A site that mixes aromatic rings with polar and charged groups poses a double problem: a binder must cover the greasy surface while finding partners for any polar atoms it buries. Here that site belonged to a YdhG-like domain-containing protein from Bacteroidota, and the binder was a 66-residue helical minibinder.

Target sequence: MMEQVVSIDEYLKEFPVSMQKLLQTMRNTIQAAAPEATERISYGMPCFYAKGNLVYFAVHKNHIGFYPSSSGISAFTNELKAYKYSKGAIQFPFDKPLPLALIKKIVEYRLQENFDKAAEKERKAQLRICKNGHQFYKSSDCPTCPICEKKNKSAQGFVEKLSAPATRALLNEGIKSLTQLAKYKEADILKLHGVGPSALPIMRKALKENGLTFKK

Starting binder: QESEENQEEADRMMEEAYEFLENNPGLDADDEEFVEELKKIFRKYVDDDDDLDVFVAYVKDMLDRR

Structure prediction before any mutation:
Amino acid sequence: MMEQVVSIDEYLKEFPVSMQKLLQTMRNTIQAAAPEATERISYGMPCFYAKGNLVYFAVHKNHIGFYPSSSGISAFTNELKAYKYSKGAIQFPFDKPLPLALIKKIVEYRLQENFDKAAEKERKAQLRICKNGHQFYKSSDCPTCPICEKKNKSAQGFVEKLSAPATRALLNEGIKSLTQLAKYKEADILKLHGVGPSALPIMRKALKENGLTFKK
Amino acid sequence: QESEENQEEADRMMEEAYEFLENNPGLDADDEEFVEELKKIFRKYVDDDDDLDVFVAYVKDMLDRR
């Protein structure tokens, strides 16, 4: 187990000078590919962070372990045929030059992936569920549920299409919403003074547009 | 301060992983049971699934030091 190492600089100093140069080359390549990233030690390893853990590396007996996450490996399997790798690690043997161009591509891929995931998380955080269970994305201009507002306008709009006598008849009966209207049979509505047969198609249309029907 | 806590946590995690290996000397490093037991150990310390794959791979790399 390593002693308390708090920086990549301190991590590098634990090794011979030739190894320090190799590790510094790896470090510089990662930083150039991900200038947004910050350096840290995480779980005893040099780690780069940009909207999440980005990549790690560590020294082993005969190789540098490079840990770009499973997605950073699976996206480059054709380019990795010359190296040993697993779901979570690529081995860069000390007796071969570091593949700096490949390392750069993997880091850039992981950086974009972290930024894309962060943007999607931010979008989902704007998702709202109203008290009626509707899902919508909150606009900065309008905090109310547009599905509920569209339903309310549809319900109010059918009253505007009714004659004044029919409107009064519904109100006198205490019918102020399509949900209340749906509790009546068509025949019962026709009995109301001021409601003629010409009002029923308007009411049927409004009920149907809102997923309702007259009582059967 | 954060680095000191991470180092202590990493030490505990690796100690537990090594105890698992010592108590199960016949397990094949490529065995799914080996991987799943390591993941259970690491899950106590790490929430991210991508990090679990990293730490499993890290332990396998350390075993290759033989």
């Amino acid at each position: 187990m390593m002693e308390q190492v708090v920086s990549i600089d301190e991590y590098l100093k634990e090794f011979p000078v030739s190894m320090q140069k190799l590790l510094q080359t790896m470090r510089n390549t990662i930083q150039a590919a991900a200038p947004e990233a910050t350096e840290r030690i995480s779980y005893g390893m040099p780690c780069f962070y940009a909207k999440g853990n980005l990549v790690y590396f560590a020294v082993h007996k005969n190789h540098i372990g490079f840990y770009p996450s499973s997605s950073g490996i699976s996206a480059f399997t054709n380019e990795l045929k010359a190296y040993k790798y697993s779901k979570g690690a690529i081995q860069f043997p000390f007796d071969k030059p570091l593949p700096l161009a490949l390392i750069k591509k993997i880091v850039e891929y992981r950086l974009q992936e972290n930024f894309d995931k962060a943007a999607e998380k931010e979008r989902k955080a704007q998702l709202r569920i109203c008290k009626n269970g509707h899902q919508f994305y909150k606009s900065s201009d309008c905090p109310t549920c547009p599905i509920c507002e569209k339903k309310n306008k549809s319900a109010q709009g059918f009253v505007e299409k009714l004659s004044a006598p029919a409107t009064r008849a519904l109100l006198n009966e205490g019918i102020k919403s399509l949900t209340q209207l749906a509790k009546y049979k068509e025949a019962d509505i026709l009995k109301l003074h001021g409601v003629g047969p010409s009002a029923l198609p308007i009411m049927r249309k409004a009920l149907k547009e809102n997923g309702l029907t007259f009582k059967k | 301060q954060e680095s000191e806590e991470n180092q202590e946590e990493a030490d505990r995690m690796m100690e537990e992983a090594y105890e698992f290996l010592e108590n199960n000397p016949g397990l094949d490093a490529d065995d799914e049971e080996f991987v799943e037991e390591l993941k259970k150990i690491f899950r106590k310390y790490v929430d991210d699934d991508d990090d679990l794959d990293v730490f499993v791979a890290y332990v396998k790399d350390m075993l290759d030091r033989r």

All structures and outcomes below come from prediction, not from measured affinities. Each round was compared with the template, the best design up to that point.

## Round 1: Positions 13 and 54

M13->N/V54->A was predicted to weaken binding severely. Binder M13, in helix 1, had rested against target Y43, and V54, in helix 3, against target Y56 and Y67. The variant could not be placed reliably. Both substitutions removed nonpolar bulk beside aromatic rings, so either could have been responsible.

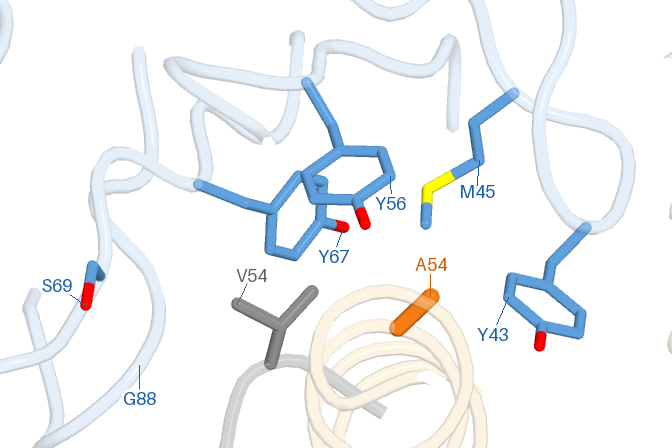
V54->A, overlaid on the earlier pose near target Y56 and Y67, with the old side chain gray, the new one orange and target residues blue. In every panel, a dashed line is a polar contact in that particular model; the text follows the consensus of the predictions, so the two can differ.

## Round 2: Position 58

With Y58->F, predicted binding was essentially unchanged. Like the tyrosine, the helix 3 phenylalanine lay against target M45, A58, H60 and Y67, although binder D50 lost its hydrogen bond to target S69. The hydroxyl seemed dispensable in this template, which was retained.

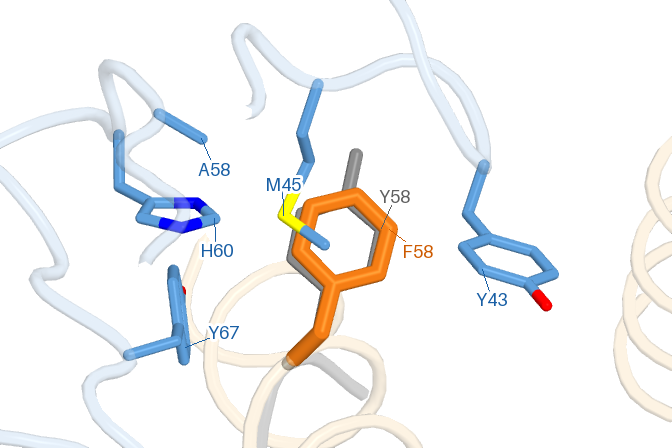
Y58->F among target M45, A58, H60 and Y67.

## Round 3: Positions 50 and 58

D50->M/Y58->Q was predicted to destabilize the complex greatly. No dependable pose emerged. These helix 3 substitutions removed the aspartate that bonded to target S69 and the ring that covered M45 and Y67. A flexible amide probably replaces such a ring poorly, but the two effects were not separated.

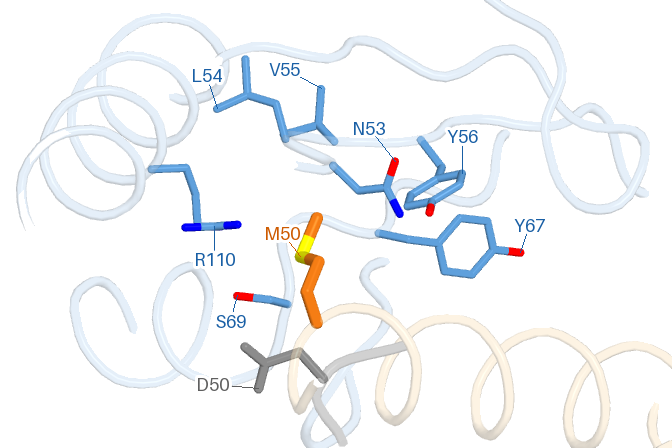
D50->M near target Y56, Y67 and S69.

## Round 4: Positions 9 and 64

E9->D/D64->P left predicted binding about level. Binder position 9, in helix 1, made no lasting contact in either form, and D64, in helix 3, had only grazed target Q91. Proline disrupts helices, but perhaps cost little so near the chain's end. The template stayed.

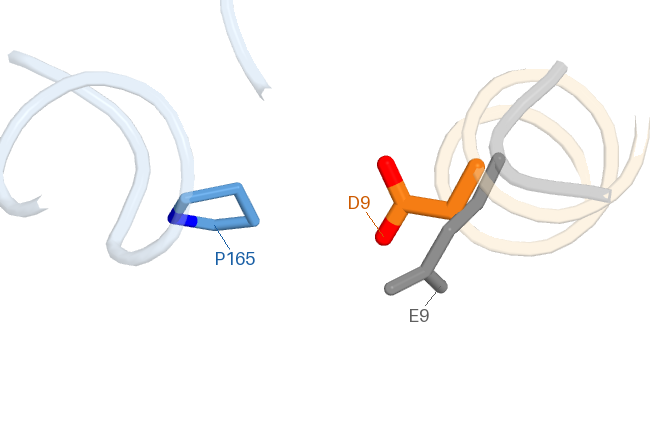
E9->D with target P165, the old binder overlaid on the new pose.

## Round 5: Position 66

R66->N made no appreciable difference to predicted binding. The binder's terminal arginine had brushed target K61, and asparagine had no consistent partner. Binder F55 also parted from target M45, apparently without penalty. The substitution was not kept.

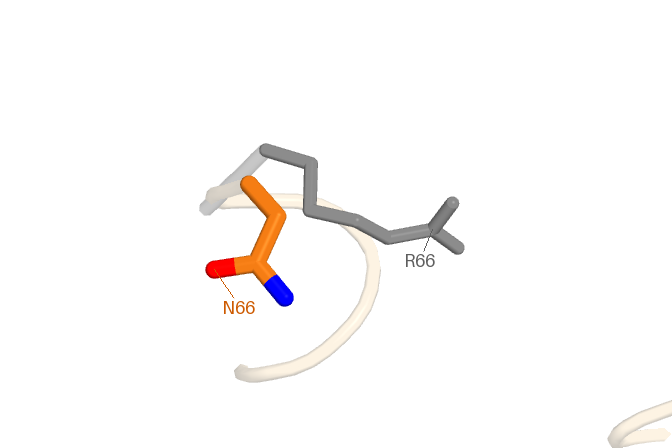
R66->N, with the old binder overlaid on the new pose and no target residue close enough to draw.

## Round 6: Position 61

D61->N was predicted to strengthen binding. The helix 3 aspartate had leaned on target H60 and hydrogen-bonded to Y67 and Q91; asparagine kept the H60 and Y67 interactions. A neutral amide may be cheaper to shield from water than a carboxylate. Contacts also rearranged elsewhere, with binder D51 replacing F55 against target Y43. This variant became the template.

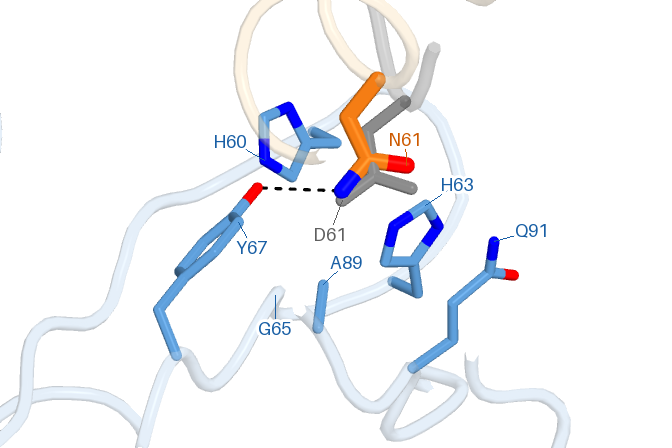
D61->N beside target H60, Y67 and Q91.

## Round 7: Positions 10 and 65

Predicted binding was reduced by A10->V/R65->N. Valine in helix 1 met target Y43 more fully than alanine had, and asparagine in helix 3 met target K61 more fully than arginine. However, binder D51 lost its hold on Y43, and D53 left target S70. Closer contact at the substituted positions was evidently not enough.

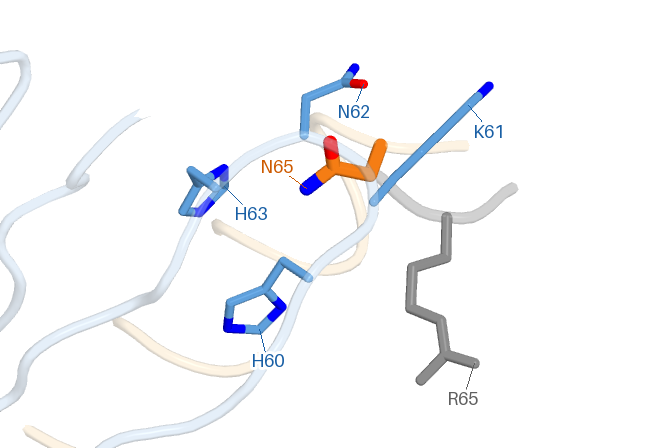
R65->N near target H60 and K61.

## Round 8: Positions 7 and 18

Q7->N/Y18->H was predicted to diminish binding. These helix 1 residues had only skimmed target I41 and M2, respectively, yet the variant's pose was uncertain. Such faint contacts do not explain the result.

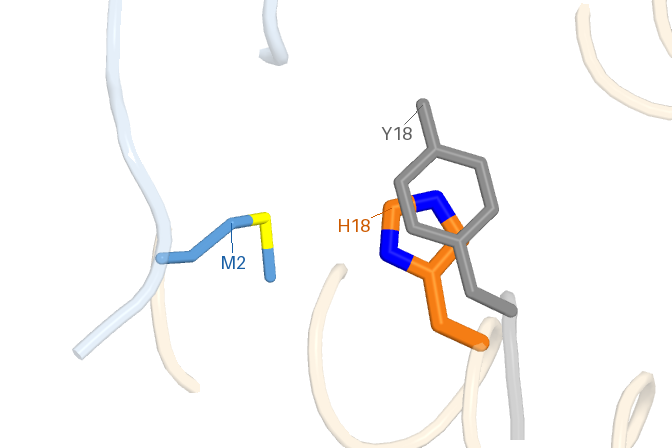
Y18->H beside target M2.

## Round 9: Positions 2 and 54

For E2->D/V54->A, predicted binding was sharply reduced. Again the binder found no trustworthy placement. E2, in its opening loop, had no regular partner, so suspicion fell on trimming V54 away from target Y56 and Y67, a substitution shared with round 1.

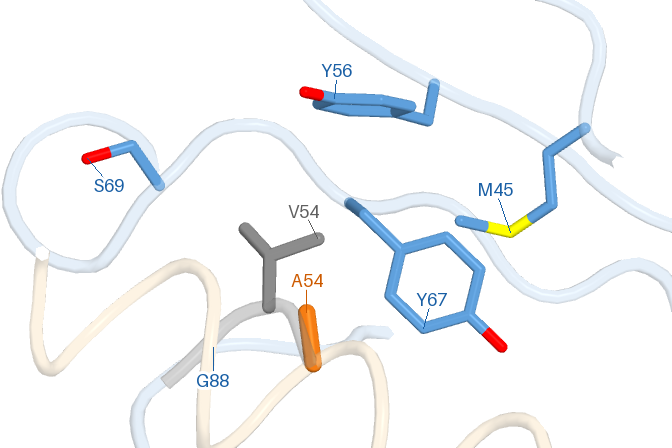
V54->A near target Y56 and Y67.

## Round 10: Positions 1 and 61

Q1->K/N61->L was predicted to weaken binding. The binder's first residue stayed clear of the target. Leucine at 61 touched target H60 and Y67 but could not reproduce asparagine's hydrogen bond to Y67, and binder D51 lost its bonds to target Y43 and N53. This suggested that position 61 benefits from a polar tip.

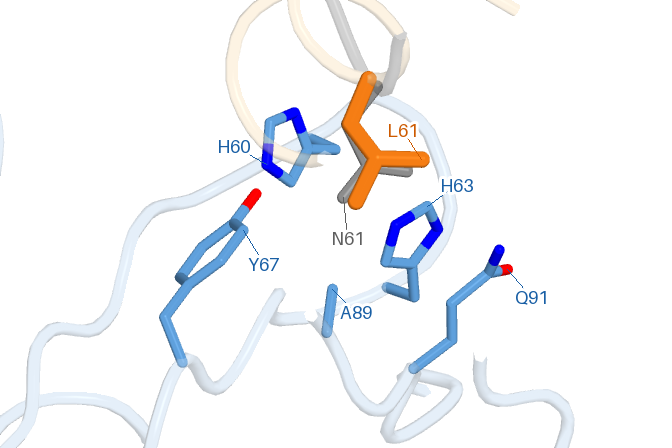
N61->L beside target H60 and Y67.

## Round 11: Position 54

V54->N was predicted to destabilize the complex drastically. Valine had nestled against target Y56 and Y67, whereas the asparagine variant had no reliable pose. The two side chains are similar in size, so this lone substitution pointed to a need for nonpolar character.

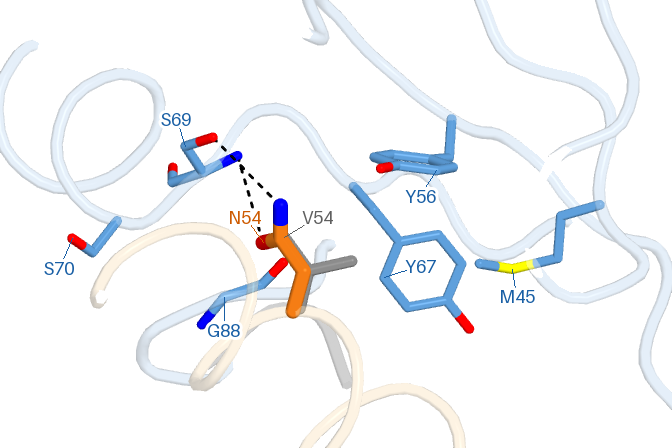
V54->N near target Y56 and Y67.

## Round 12: Positions 10 and 65

A10->E/R65->D was predicted to boost binding. Where binder A10 had grazed target Y43, glutamate lay along S42 and Y43, hydrogen-bonding to S42 and the Y43 backbone. Where R65 had grazed target K61, aspartate bonded to H60 and the K61 backbone. Acids plausibly suited these hydrogen-bond donors better than round 7's valine and asparagine, and removing arginine may have eased repulsion from K61. The pair entered the template together, their individual shares unknown.

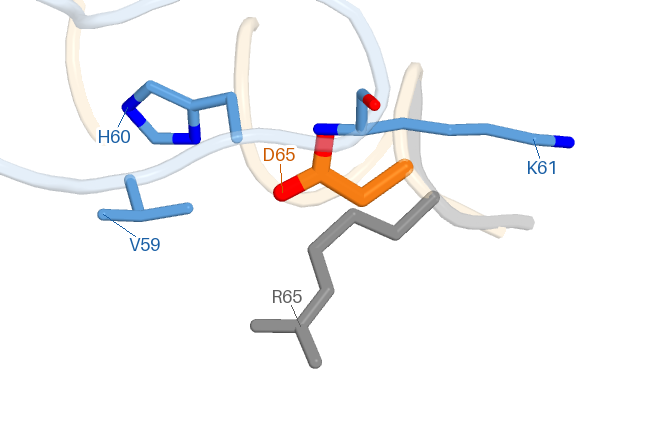
R65->D beside target V59, H60 and K61.

## Round 13: Positions 10 and 57

Predicted binding was greatly reduced with E10->D/A57->Q. The shorter acid still bonded to target S42 and Y43, though no longer to the Y43 backbone. In helix 3, glutamine kept alanine's contacts with target G88 and A89 and added a hydrogen bond to S86, while binder N61 lost one to target H63. Shorter reach or crowding against the loop may have hurt, but the contacts hardly explain so large a decline.

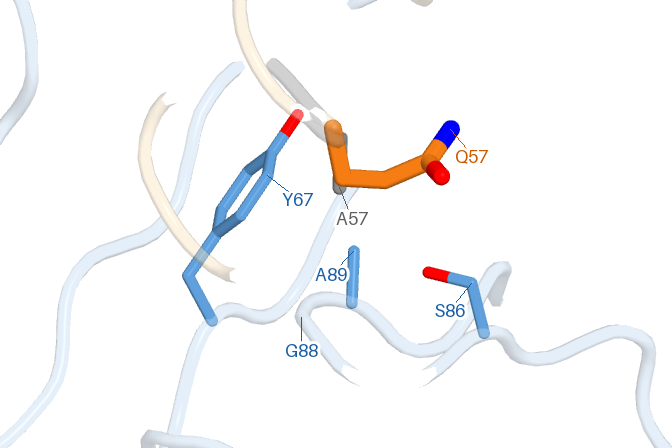
A57->Q beside target S86, G88 and A89.

## Round 14: Positions 54 and 58

V54->I/Y58->G was predicted to diminish binding. Isoleucine kept target Y56 and Y67 and also reached Y43. Glycine gave up the tyrosine's contacts with target H60 and Y67 and scarcely met M45, and the binder shifted. Losing the ring seemed the likelier cause, though isoleucine was never tested alone.

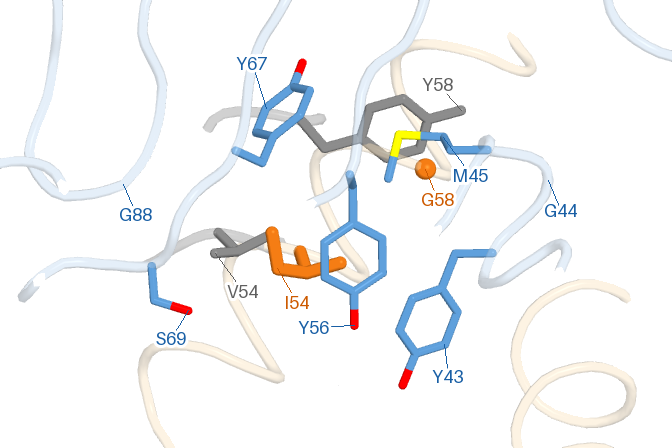
V54->I/Y58->G near target Y43, M45, Y56 and Y67.

## Round 15: Positions 2 and 13

E2->L/M13->I was predicted to stabilize the complex. Leucine gave the binder's previously unengaged opening loop contacts with target R40 and Y49, while isoleucine, like methionine, rested on Y43. Binder Q7 gained a hydrogen bond and E10 a salt bridge to R40, and binder F42 reached Y43. Leucine may have helped by covering the tyrosine ring and arginine's hydrocarbon stem, but neither substitution was isolated. Both were carried forward.

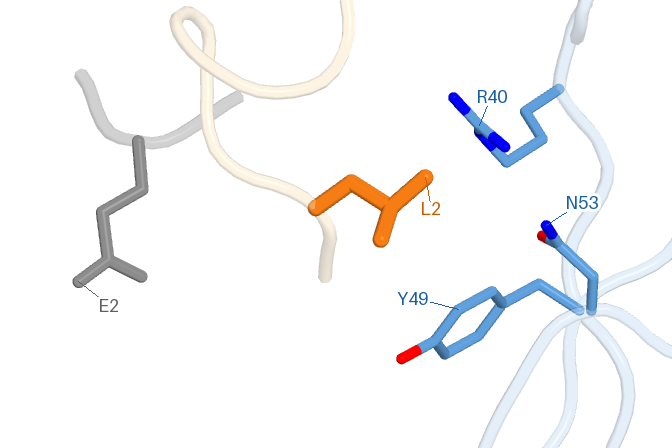
E2->L near target R40 and Y49, the old binder overlaid on the new pose.

## Round 16: Position 58

Y58->F, applied to this template, was predicted to weaken binding substantially. The ring still met target M45, H60 and Y67, but the binder's Q7 lost target R40 and its F42 lost Y43. Local contacts do not explain the contrast with round 2; tolerance for this substitution apparently depended on the rest of the design.

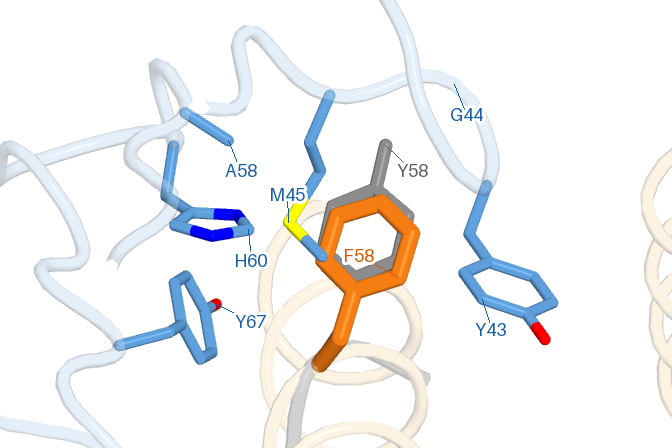
Y58->F among target M45, H60 and Y67.

## Round 17: Position 15

With E15->K, predicted binding was reduced. Neither side chain at this helix 1 position engaged the target, though the same Q7 and F42 contacts vanished as in round 16. The charge reversal may have acted indirectly, but the cause remained unclear.

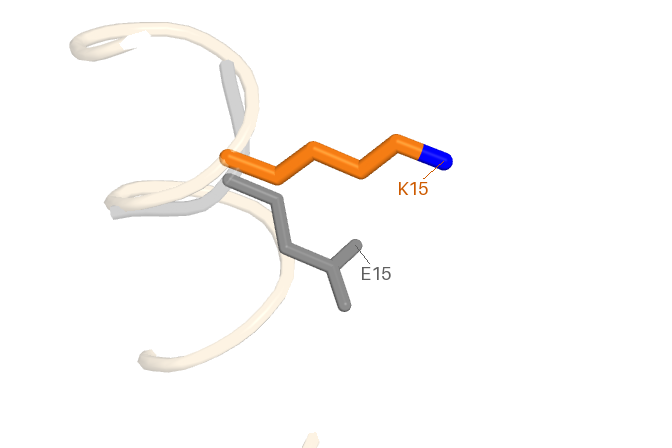
E15->K, with no target residue close enough to draw.

## What the target wants

The best design came from round 15 and carried E2->L/A10->E/M13->I/D61->N/R65->D. Its predicted binding was greatly improved over the start, with a confidently modelled interface.

Final binder: QLSEENQEEEDRIMEEAYEFLENNPGLDADDEEFVEELKKIFRKYVDDDDDLDVFVAYVKNMLDDR

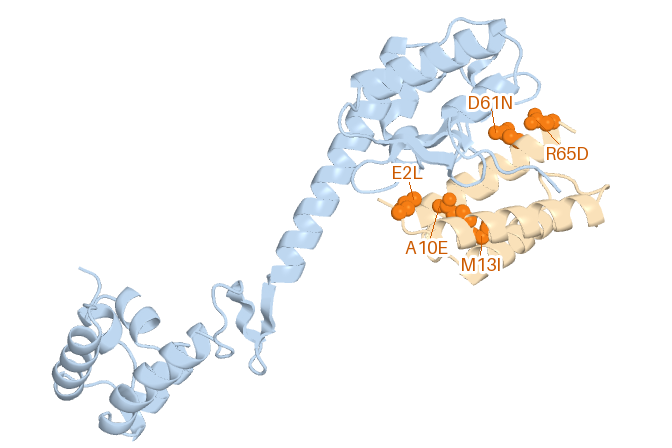
The final complex, with the target pale blue, the binder pale orange and side chains that differ from the start as orange spheres.

The predictions favored a nonpolar center on binder helix 3: valine at 54 against target Y56 and Y67, tyrosine at 58 against M45, H60 and Y67, and a small alanine at 57 beside G88 and A89. Farther along, they favored a neutral amide at 61 bonding to target Y67 and an acid at 65 beside H60 and K61.

A second patch surrounded target Y43, covered by binder I13, M14 and F42. There the favored design had glutamate at 10 reaching target R40 and S42, glutamine at 7 bonding to R40, and leucine at 2 against R40 and Y49.

The clearest things to avoid were a polar residue at 54 and, in the final template, phenylalanine at 58 or lysine at 15. Evidence from paired substitutions also argued against shrinking 54, removing the ring at 58, enlarging 57, shortening the acid at 10 or making 61 purely nonpolar.